Mutating an antibody Fv against a Lactococcus helix-turn-helix protein

The target, a helix-turn-helix domain-containing protein from Lactococcus: MKKENIVNANNRELQNFREYKNYSRYEMATKLEFSKSMYEKIELGFRNPSYNFLLKLKESFPDFDINLLFS

The starting Fv: VH: QVQLVESGPGLVQPSQSLSITCTVSGFSLSDYLVHWVRQSPGKGLEWLGVIDRDGYIKYNAAFISRLSITKDNSKSQVFFKMNSLQPNDTAVYYCDRDDWDRSTPDYWGQGTLVTVSA VL: DVLMTQSPLSLPVSLGDQASISCRSSQTLVTPFGIVYLEWYLQKPGQSPKLLIYKNSNRDYGVPDRFSGSGSGTDFTLKISRVEAEDLGVYYCFQHFFIPNTFGGGTKLEIK

Modelled complex:
């Protein structure tokens, strides 16, 4: 199986934003309408955000610059 | 109470594979991440990778082609395998617990010295 | 990779002195939201590293208040207000904002 790091693996921008908002990962996942497990993997850089995740992020947090997740 | 113990072969011949087992106690691998770090006189401390609660991994890109990290939560063990060792891979190898609440490595094992003969 | 450069490499002190250890990153570790993923570790001879400071300025459990971390941007400092014999060893800074996570080269705090 080919091993590659995923797109947001090199930074903690989403984690930094969540901690700034003083949300737990569970609270953040709930606001974005994702499971806690899926949110955690995206935040910690173990999975790429889906298109739906990015849309929910933009809708729920227009003050977060989603371009920070891309390089 | 929290403990990580690395168990490795000590001596490895060049081009052989290294296998190290990290056995943990005082916490559950289903709740914490585990990092691997090595320390050598020439390169200091080098981060090698991390495995999450469910077994997903991030690797240091410099090692990704020859490194595999796996685990078995029910055995409280994390497995480190690195292929194609050379003398400059001689180092003390550590496993570390990532403190979920603070998001930082907080407990380190005592480390295991791996020597790759010339 | 983010290069973490520590200075000095060796810091000889007398007991009771103040000590200051510098860590510089090749990229900014300060984000728009202000949290800095930088730690300080102390490695005493024959031991594995132990966490002193997490997220730049927070002391780990049991760490005396004579230790303080500060800094911003690319420039970070660990200060020890009165050095005691138990403080001797090698200090490492560590960033985990970027992958790969990276350590500084170390600063040895030793007796003059």
């Amino acid at each position: 199986m080919k091993k590659e790091n995923i797109v947001n693996a090199n930074n903690r921008e989403l984690q930094n934003f969540r901690e700034y908002k003083n949300y737990s990962r569970y609270e953040m996942a709930t606001k974005l309408e994702f499971s806690k497990s899926m949110y955690e993997k995206i935040e910690l850089g173990f999975r790429n955000p889906s298109y739906n995740f990015l849309l929910k992020l933009k809708e729920s947090f227009p003050d977060f610059d989603i371009n920070l997740l891309f390089s | 109470q929290v403990q990580l113990v690395e168990s490795g072969p000590g001596l490895v011949q060049p081009s052989q594979s290294l296998s190290i087992t990290c056995t943990v106690s005082g916490f559950s691998l289903s709740d914490y991440l585990v990092h691997w770090v090595r320390q050598s006189p020439g390169k200091g401390l080098e981060w090698l990778g991390v495995i999450d609660r469910d077994g997903y991994i991030k690797y240091n890109a410099a090692f990704i082609s020859r490194l595999s990290i796996t685990k078995d939560n029910s055995k409280s063990q994390v497995f480190f395998k690195m292929n194609s060792l050379q003398p400059n891979d001689t180092a003390v190898y550590y496993c570390d617990r990532d403190d979920w609440d603070r998001s930082t490595p907080d407990y380190w094992g005592q480390g295991t010295l791996v020597t790759v003969s010339a | 990779d983010v290069l973490m450069t520590q200075s000095p490499l060796s810091l000889p002190v007398s007991l009771g002195d103040q000590a200051s250890i510098s860590c510089r990153s090749s990229q900014t570790l300060v984000t728009p939201f202000g949290i800095v993923y930088l730690e300080w570790y102390l490695q005493k001879p024959g031991q594995s590293p132990k966490l002193l400071i997490y997220k730049n300025s927070n002391r780990d459990y049991g760490v005396p208040d004579r230790f303080s971390g500060s800094g911003s941007g690319t420039d970070f400092t660990l200060k020890i207000s009165r050095v005691e014999a138990e403080d001797l060893g090698v200090y490492y800074c560590f960033q985990h904002f970027f992958i790969p996570n990276t350590f500084g080269g170390g600063t040895k705090l030793e007796i003059k």

At the site, VH mainly faces F46, L44 and the charged residues R25, E40, K41 and R47, while VL covers the stretch from N10 to Y20. Binder residues carry VH or VL, target residues have no prefix, and numbering is sequential along each chain. All structures and outcomes here are computed predictions, not laboratory measurements. Each variant is made from the best design so far and compared with it.

1. What happens with VH Y56R and VH S103N? The tyrosine rests against K41, F46 and R47, hydrogen-bonding to R47, and the serine bonds to Q15. Predicted affinity falls. The binder cannot be placed with confidence, perhaps because K41 and R47 repel the arginine.

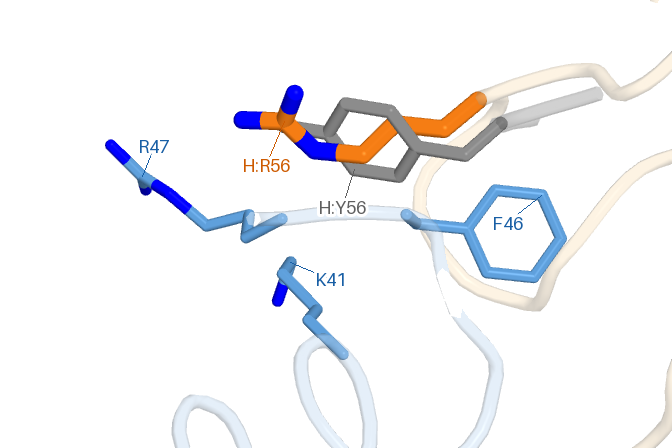
VH Y56R beside K41, F46 and R47, with the old side chain gray, the new one orange and target residues blue. Dashes in these pictures mark polar contacts in a single prediction; the discussion ignores those that don't recur across predictions.

2. How do VH R53K, VH D54T and VL Y37D fare? The arginine pairs with E40 and the aspartate with K41, while the tyrosine touches R12, Q15 and N16 and bonds to E19. The result is a predicted loss. No reliable pose emerges, but removing a salt bridge and putting an acid near E19 are plausible costs.

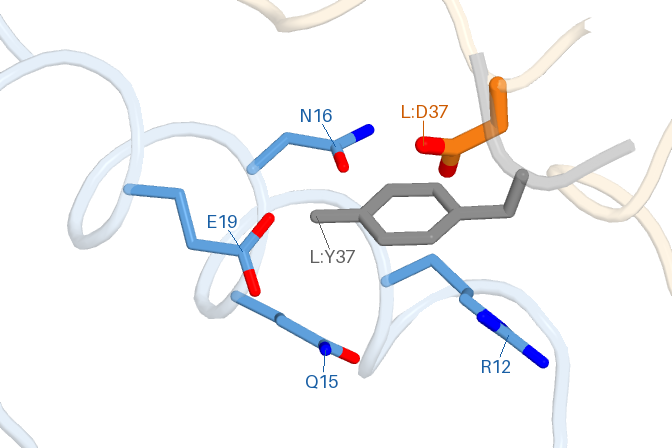
VL Y37D with R12, Q15, N16 and E19.

3. What about VH I57T, VL F33Y and VL F98H? VL F33 lies against N16, F17, Y20 and F64, whereas VH I57 only grazes F46, and VL F98 grazes N10. Predicted affinity drops. The modelled complex is too uncertain to show why.

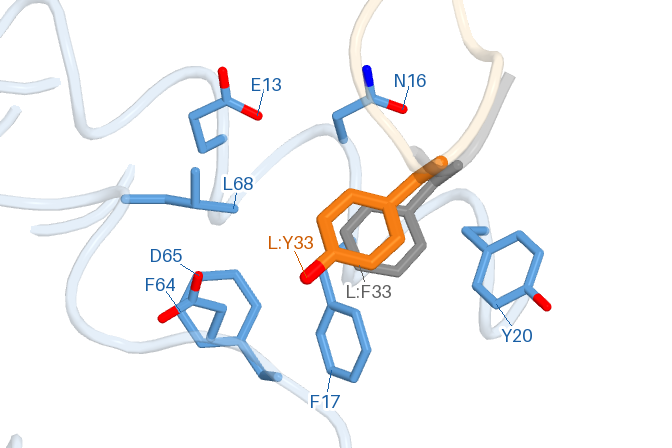
VL F33Y among N16, F17, Y20 and F64.

4. What do VL F33W and VL F98G do? The first phenylalanine meets N16, F17, Y20 and F64, and the second brushes N10. They bring a predicted loss. With no dependable pose, crowding by tryptophan and a loop loosened by glycine remain guesses.

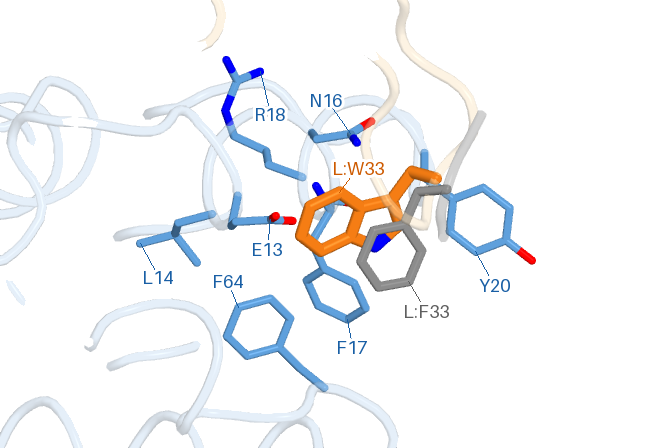
VL F33W, overlaid on the earlier design's pose, near N16, F17, Y20 and F64.

5. What follows from VH Y56D and VH W100T? The tyrosine contacts K41, F46 and R47, and the tryptophan covers R25, E40 and L44. Predicted affinity rises sharply, and both mutations are carried forward. VH D56 forms salt bridges with K41 and R47 while still touching F46. VH T100 hydrogen-bonds to R25 and touches L44, and VH D101 gains a salt bridge to R25. Small polar groups probably suit these basic residues better than large rings, though neither mutation is tested alone.

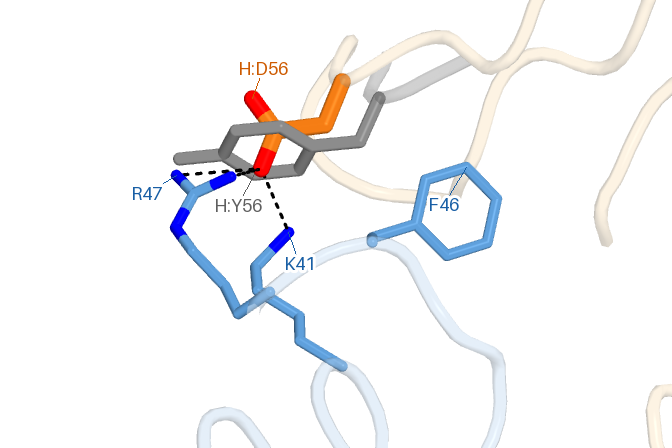
VH Y56D with K41, F46 and R47.

6. How do VH G55Y, VH D56N and VH S103N compare? The glycine has no steady contact, the aspartate pairs with K41 and R47, and the serine bonds to Q15. The predicted loss is large. VH N103 keeps the Q15 bond, but VH N56 holds only F46, and VH D52 also loses its bridge to K41. Lost charge pairing is the likely cause.

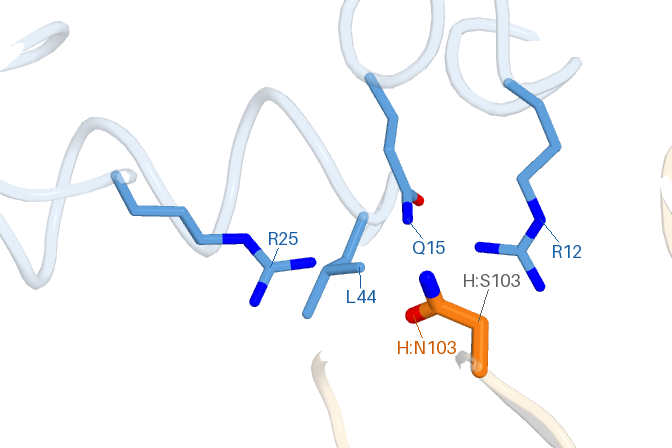
VH S103N with R12, Q15, R25 and L44.

7. What is the effect of VH D52L and VL K55H? The aspartate pairs with K41 and touches F46, and the lysine pairs with E19. Predicted affinity falls steeply. The binder's position becomes uncertain, plausibly because each chain gives up a salt bridge.

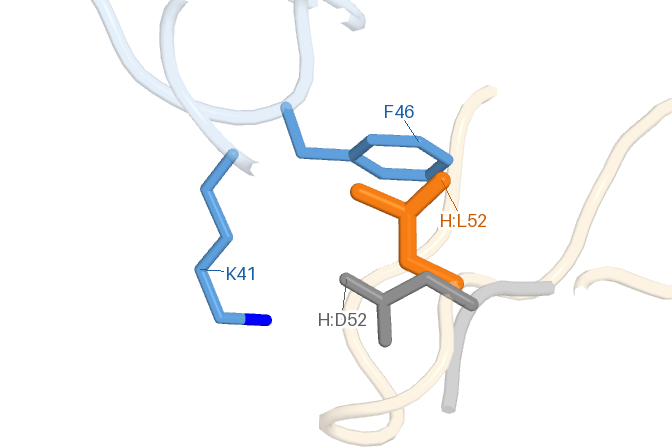
VH D52L, overlaid on the earlier design's pose, beside K41 and F46.

8. Where do VH I57L and VH S103Y lead? The isoleucine skims K2, N5 and F46, and the serine bonds to Q15. A large predicted loss follows. VH Y103 leans on R12 and L44 without the Q15 bond, and VH D56 adds a bridge to K2. A bulky ring may fit poorly where a small hydroxyl group sat.

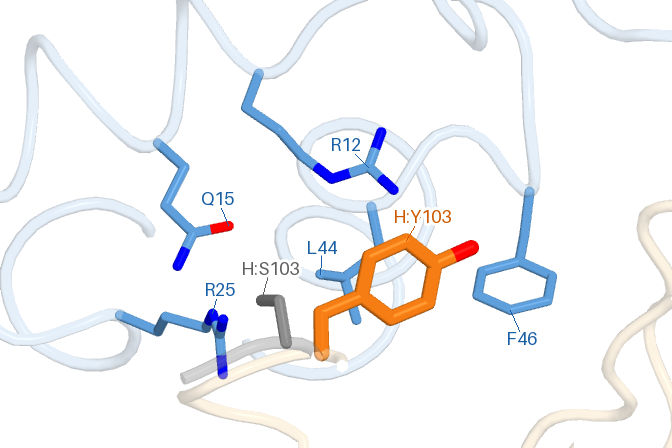
VH S103Y with R12, Q15 and L44.

9. What comes of VH L33H, VH S103T and VL F33Y? The leucine touches F46, the serine bonds to Q15, and the phenylalanine meets N16, F17 and Y20. Predicted affinity is about unchanged, so the best design so far stays. The F46 and Q15 contacts survive, and VL Y33 adds F64, L68 and a bond to the D65 backbone, but VH T100 leaves L44. Gains and costs may cancel.

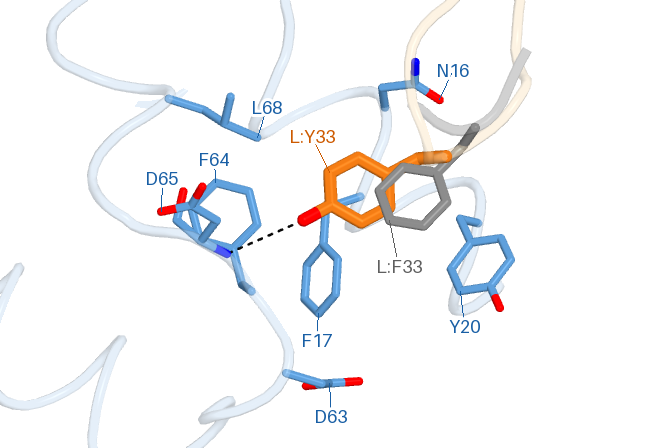
VL F33Y with Y20, F64, D65 and L68.

10. How does the design respond to VL F33I and VL Y37L? The phenylalanine meets N16, F17 and Y20, while the tyrosine lies along R12, Q15 and N16, bonding to E19 and the N16 backbone. Predicted affinity falls a long way. VL I33 keeps the same neighbours, but VL L37 retains only R12, which suggests that the tyrosine's reach and hydrogen bonds matter.

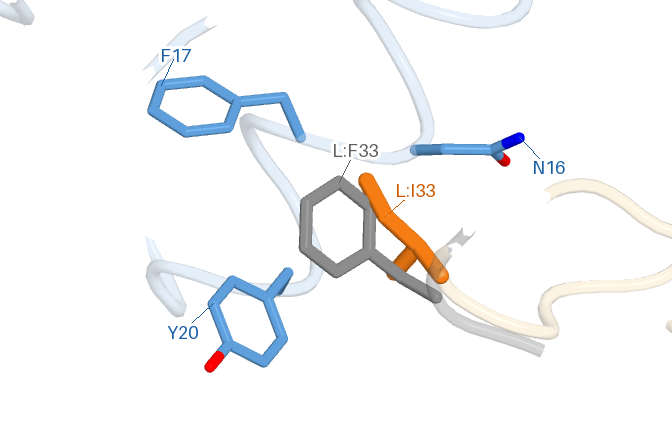
VL F33I with N16, F17 and Y20.

11. What if VL F33Y comes with VL N101Y? The phenylalanine touches N16, F17 and Y20, and the asparagine has no steady partner. This gives a predicted gain, and both mutations are kept. VL Y33 extends to F64 and L68, and VL Y101 hydrogen-bonds to R12. The longer side chains probably help by reaching more of the target, but their shares cannot be separated.

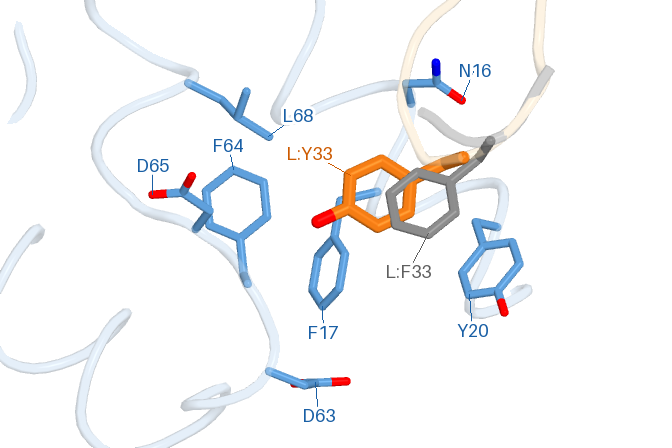
VL F33Y with N16, F17, Y20, F64 and L68.

12. What do VH D56P and VH Y59S change? The aspartate bridges K41 and R47, and the tyrosine's backbone bonds to N5. There is a heavy predicted loss. Those interactions vanish, VH P56 touches only F46, and VH I64 slips off K3 and N5. Proline carries no charge and may also distort the loop.

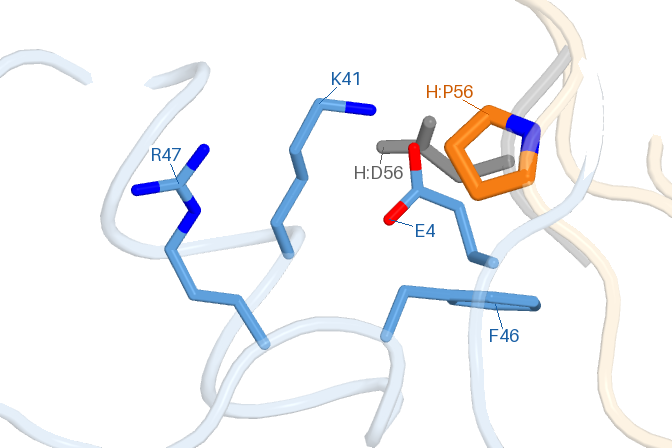
VH D56P with K41, F46 and R47.

13. How do VL Y33A, VL G34L and VL F97Y turn out? The tyrosine spans N16, F17, Y20, F64 and L68, the glycine grazes N16, and the phenylalanine lines N11, R12 and E13. Predicted affinity falls. VL A33 reaches only N16, VL L34 has no steady contact, and VL I35 loses contacts with N16 and E19. Reduced packing seems to outweigh a new bond from VL Y97 to E13.

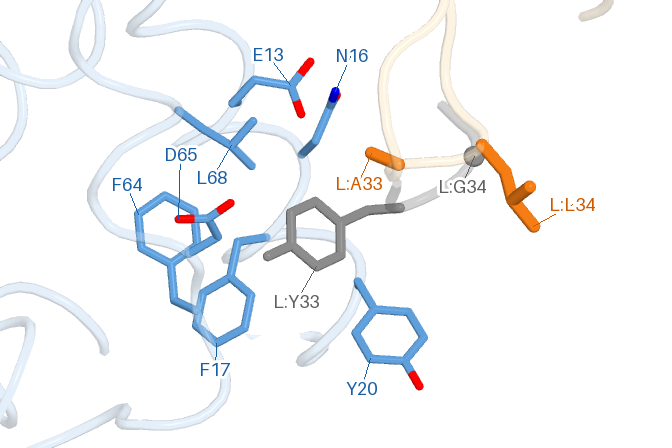
VL Y33A and VL G34L with N16, F17, Y20, F64 and L68.

14. What results from VH Y59F and VL Y33D? The VH tyrosine bonds to N5 through its backbone, and the VL tyrosine covers the patch around F17, Y20 and F64. Predicted affinity drops sharply. No trustworthy pose is found, though a charge against this largely hydrophobic patch is a likely penalty.

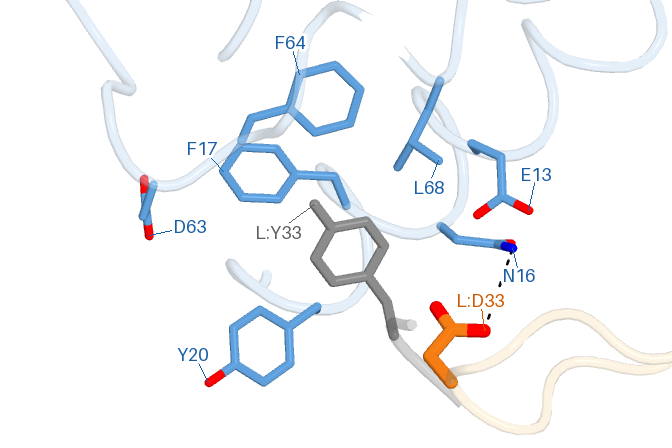
VL Y33D with F17, Y20, F64 and L68.

15. What about VH I57T, VL T31A and VL H96T together? The isoleucine skims N5 and F46, the threonine touches E13 and bonds to N16, and the histidine holds R12 by backbone and side chain. Predicted affinity rises, and all three mutations join the best design so far. VH T57 and VL A31 make only glancing contact, and VL T96 keeps just the backbone bond to R12. These thinner contacts do not explain the gain.

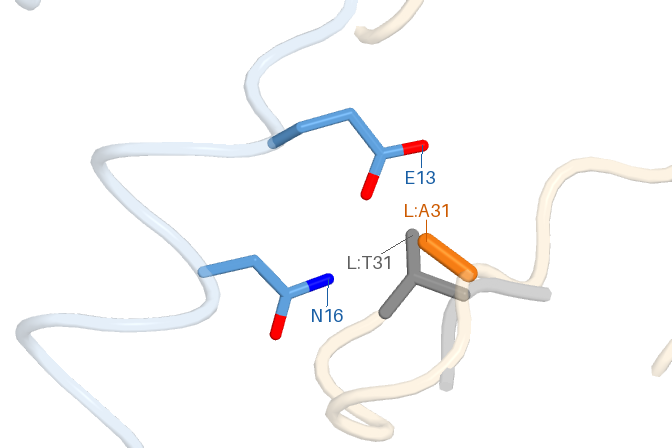
VL T31A with E13 and N16.

16. What happens on making VH L33G and VL Y101S? The leucine rests on F46, and the tyrosine bonds to R12. The variant shows a large predicted loss. Neither new residue keeps a steady contact, and VH T100 loses a bond to R25. Both replacements are probably too short, and a new bond from VL T96 to R12 does not appear to compensate.

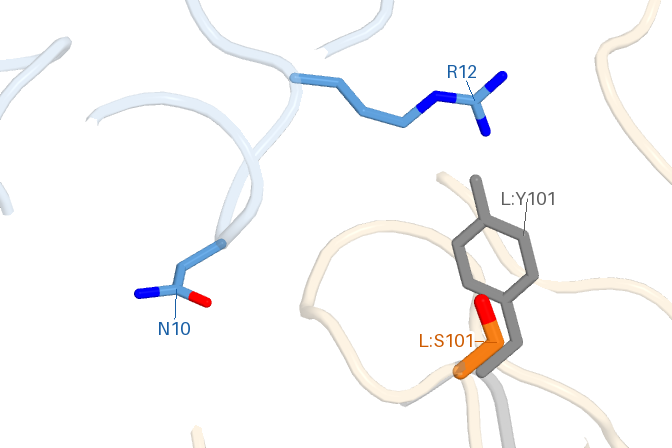
VL Y101S with N10 and R12.

17. How do VH T100D and VL G34S fare? The threonine bonds to R25 and touches L44, and the glycine brushes N16. Predicted affinity falls steeply. VL S34 still only brushes N16. VH D100 pairs with R25 but sits close to E40, and VH D101 loses its own R25 bridge. The new acid seems to trade one salt bridge for another while adding repulsion.

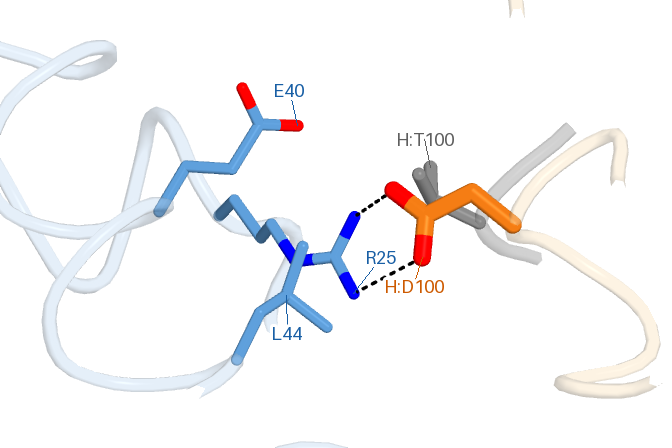
VH T100D with R25, E40 and L44.

18. What do VH D52R and VL Y37S bring? The aspartate pairs with K41 beside F46, and the tyrosine touches R12, Q15 and N16 and bonds to E19. The predicted loss is large. The complex has no reliable arrangement, plausibly because the charge facing K41 is reversed and serine cannot fill the tyrosine's space.

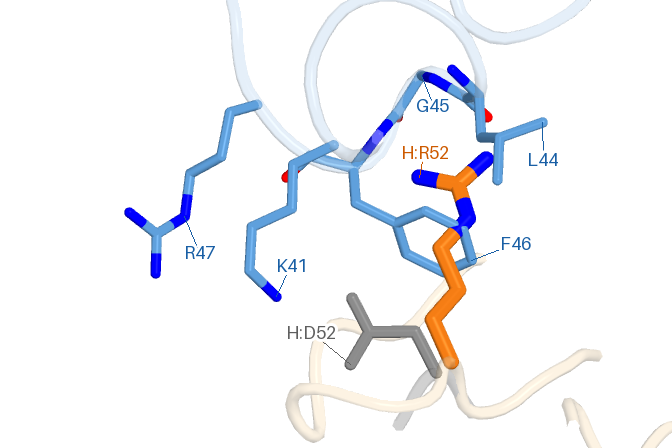
VH D52R, overlaid on the earlier design's pose, near K41, F46 and R47.

The best design overall is variant 15, with predicted affinity far above that of the starting Fv. It carries VH Y56D, VH I57T, VH W100T, VL T31A, VL F33Y, VL H96T and VL N101Y.

Its sequence: VH: QVQLVESGPGLVQPSQSLSITCTVSGFSLSDYLVHWVRQSPGKGLEWLGVIDRDGDTKYNAAFISRLSITKDNSKSQVFFKMNSLQPNDTAVYYCDRDDTDRSTPDYWGQGTLVTVSA VL: DVLMTQSPLSLPVSLGDQASISCRSSQTLVAPYGIVYLEWYLQKPGQSPKLLIYKNSNRDYGVPDRFSGSGSGTDFTLKISRVEAEDLGVYYCFQTFFIPYTFGGGTKLEIK

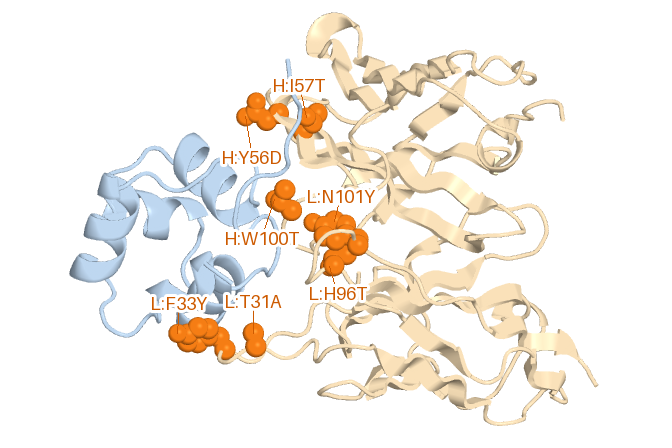
The whole final complex, with the target pale blue, the binder pale orange and the side chains that differ from the start as orange spheres.

What does this target want from a binder? Because the mutations come in groups, preferences at single positions are inferences. In VH, the predictions favor aspartates at 52, 54 and 56 facing the K41 and R47 patch, with VH L33 and VH V50 against F46 and VH R53 paired with E40. Near R25 they favor a small, neutral, polar residue at VH 100, leaving the salt bridge to VH D101. Serine, or possibly threonine, suits VH 103 beside Q15.

In VL, they favor tyrosine or phenylalanine at 33 against F17, Y20 and F64, tyrosine at 37 and lysine at 55 for E19, and tyrosine at 101 to reach R12. They disfavor variants that remove or reverse the negative charges facing K41, put an acid near E40 or at VL 33, place a large ring at VH 103, or shorten the side chains at VH 33, VL 33, VL 37 or VL 101.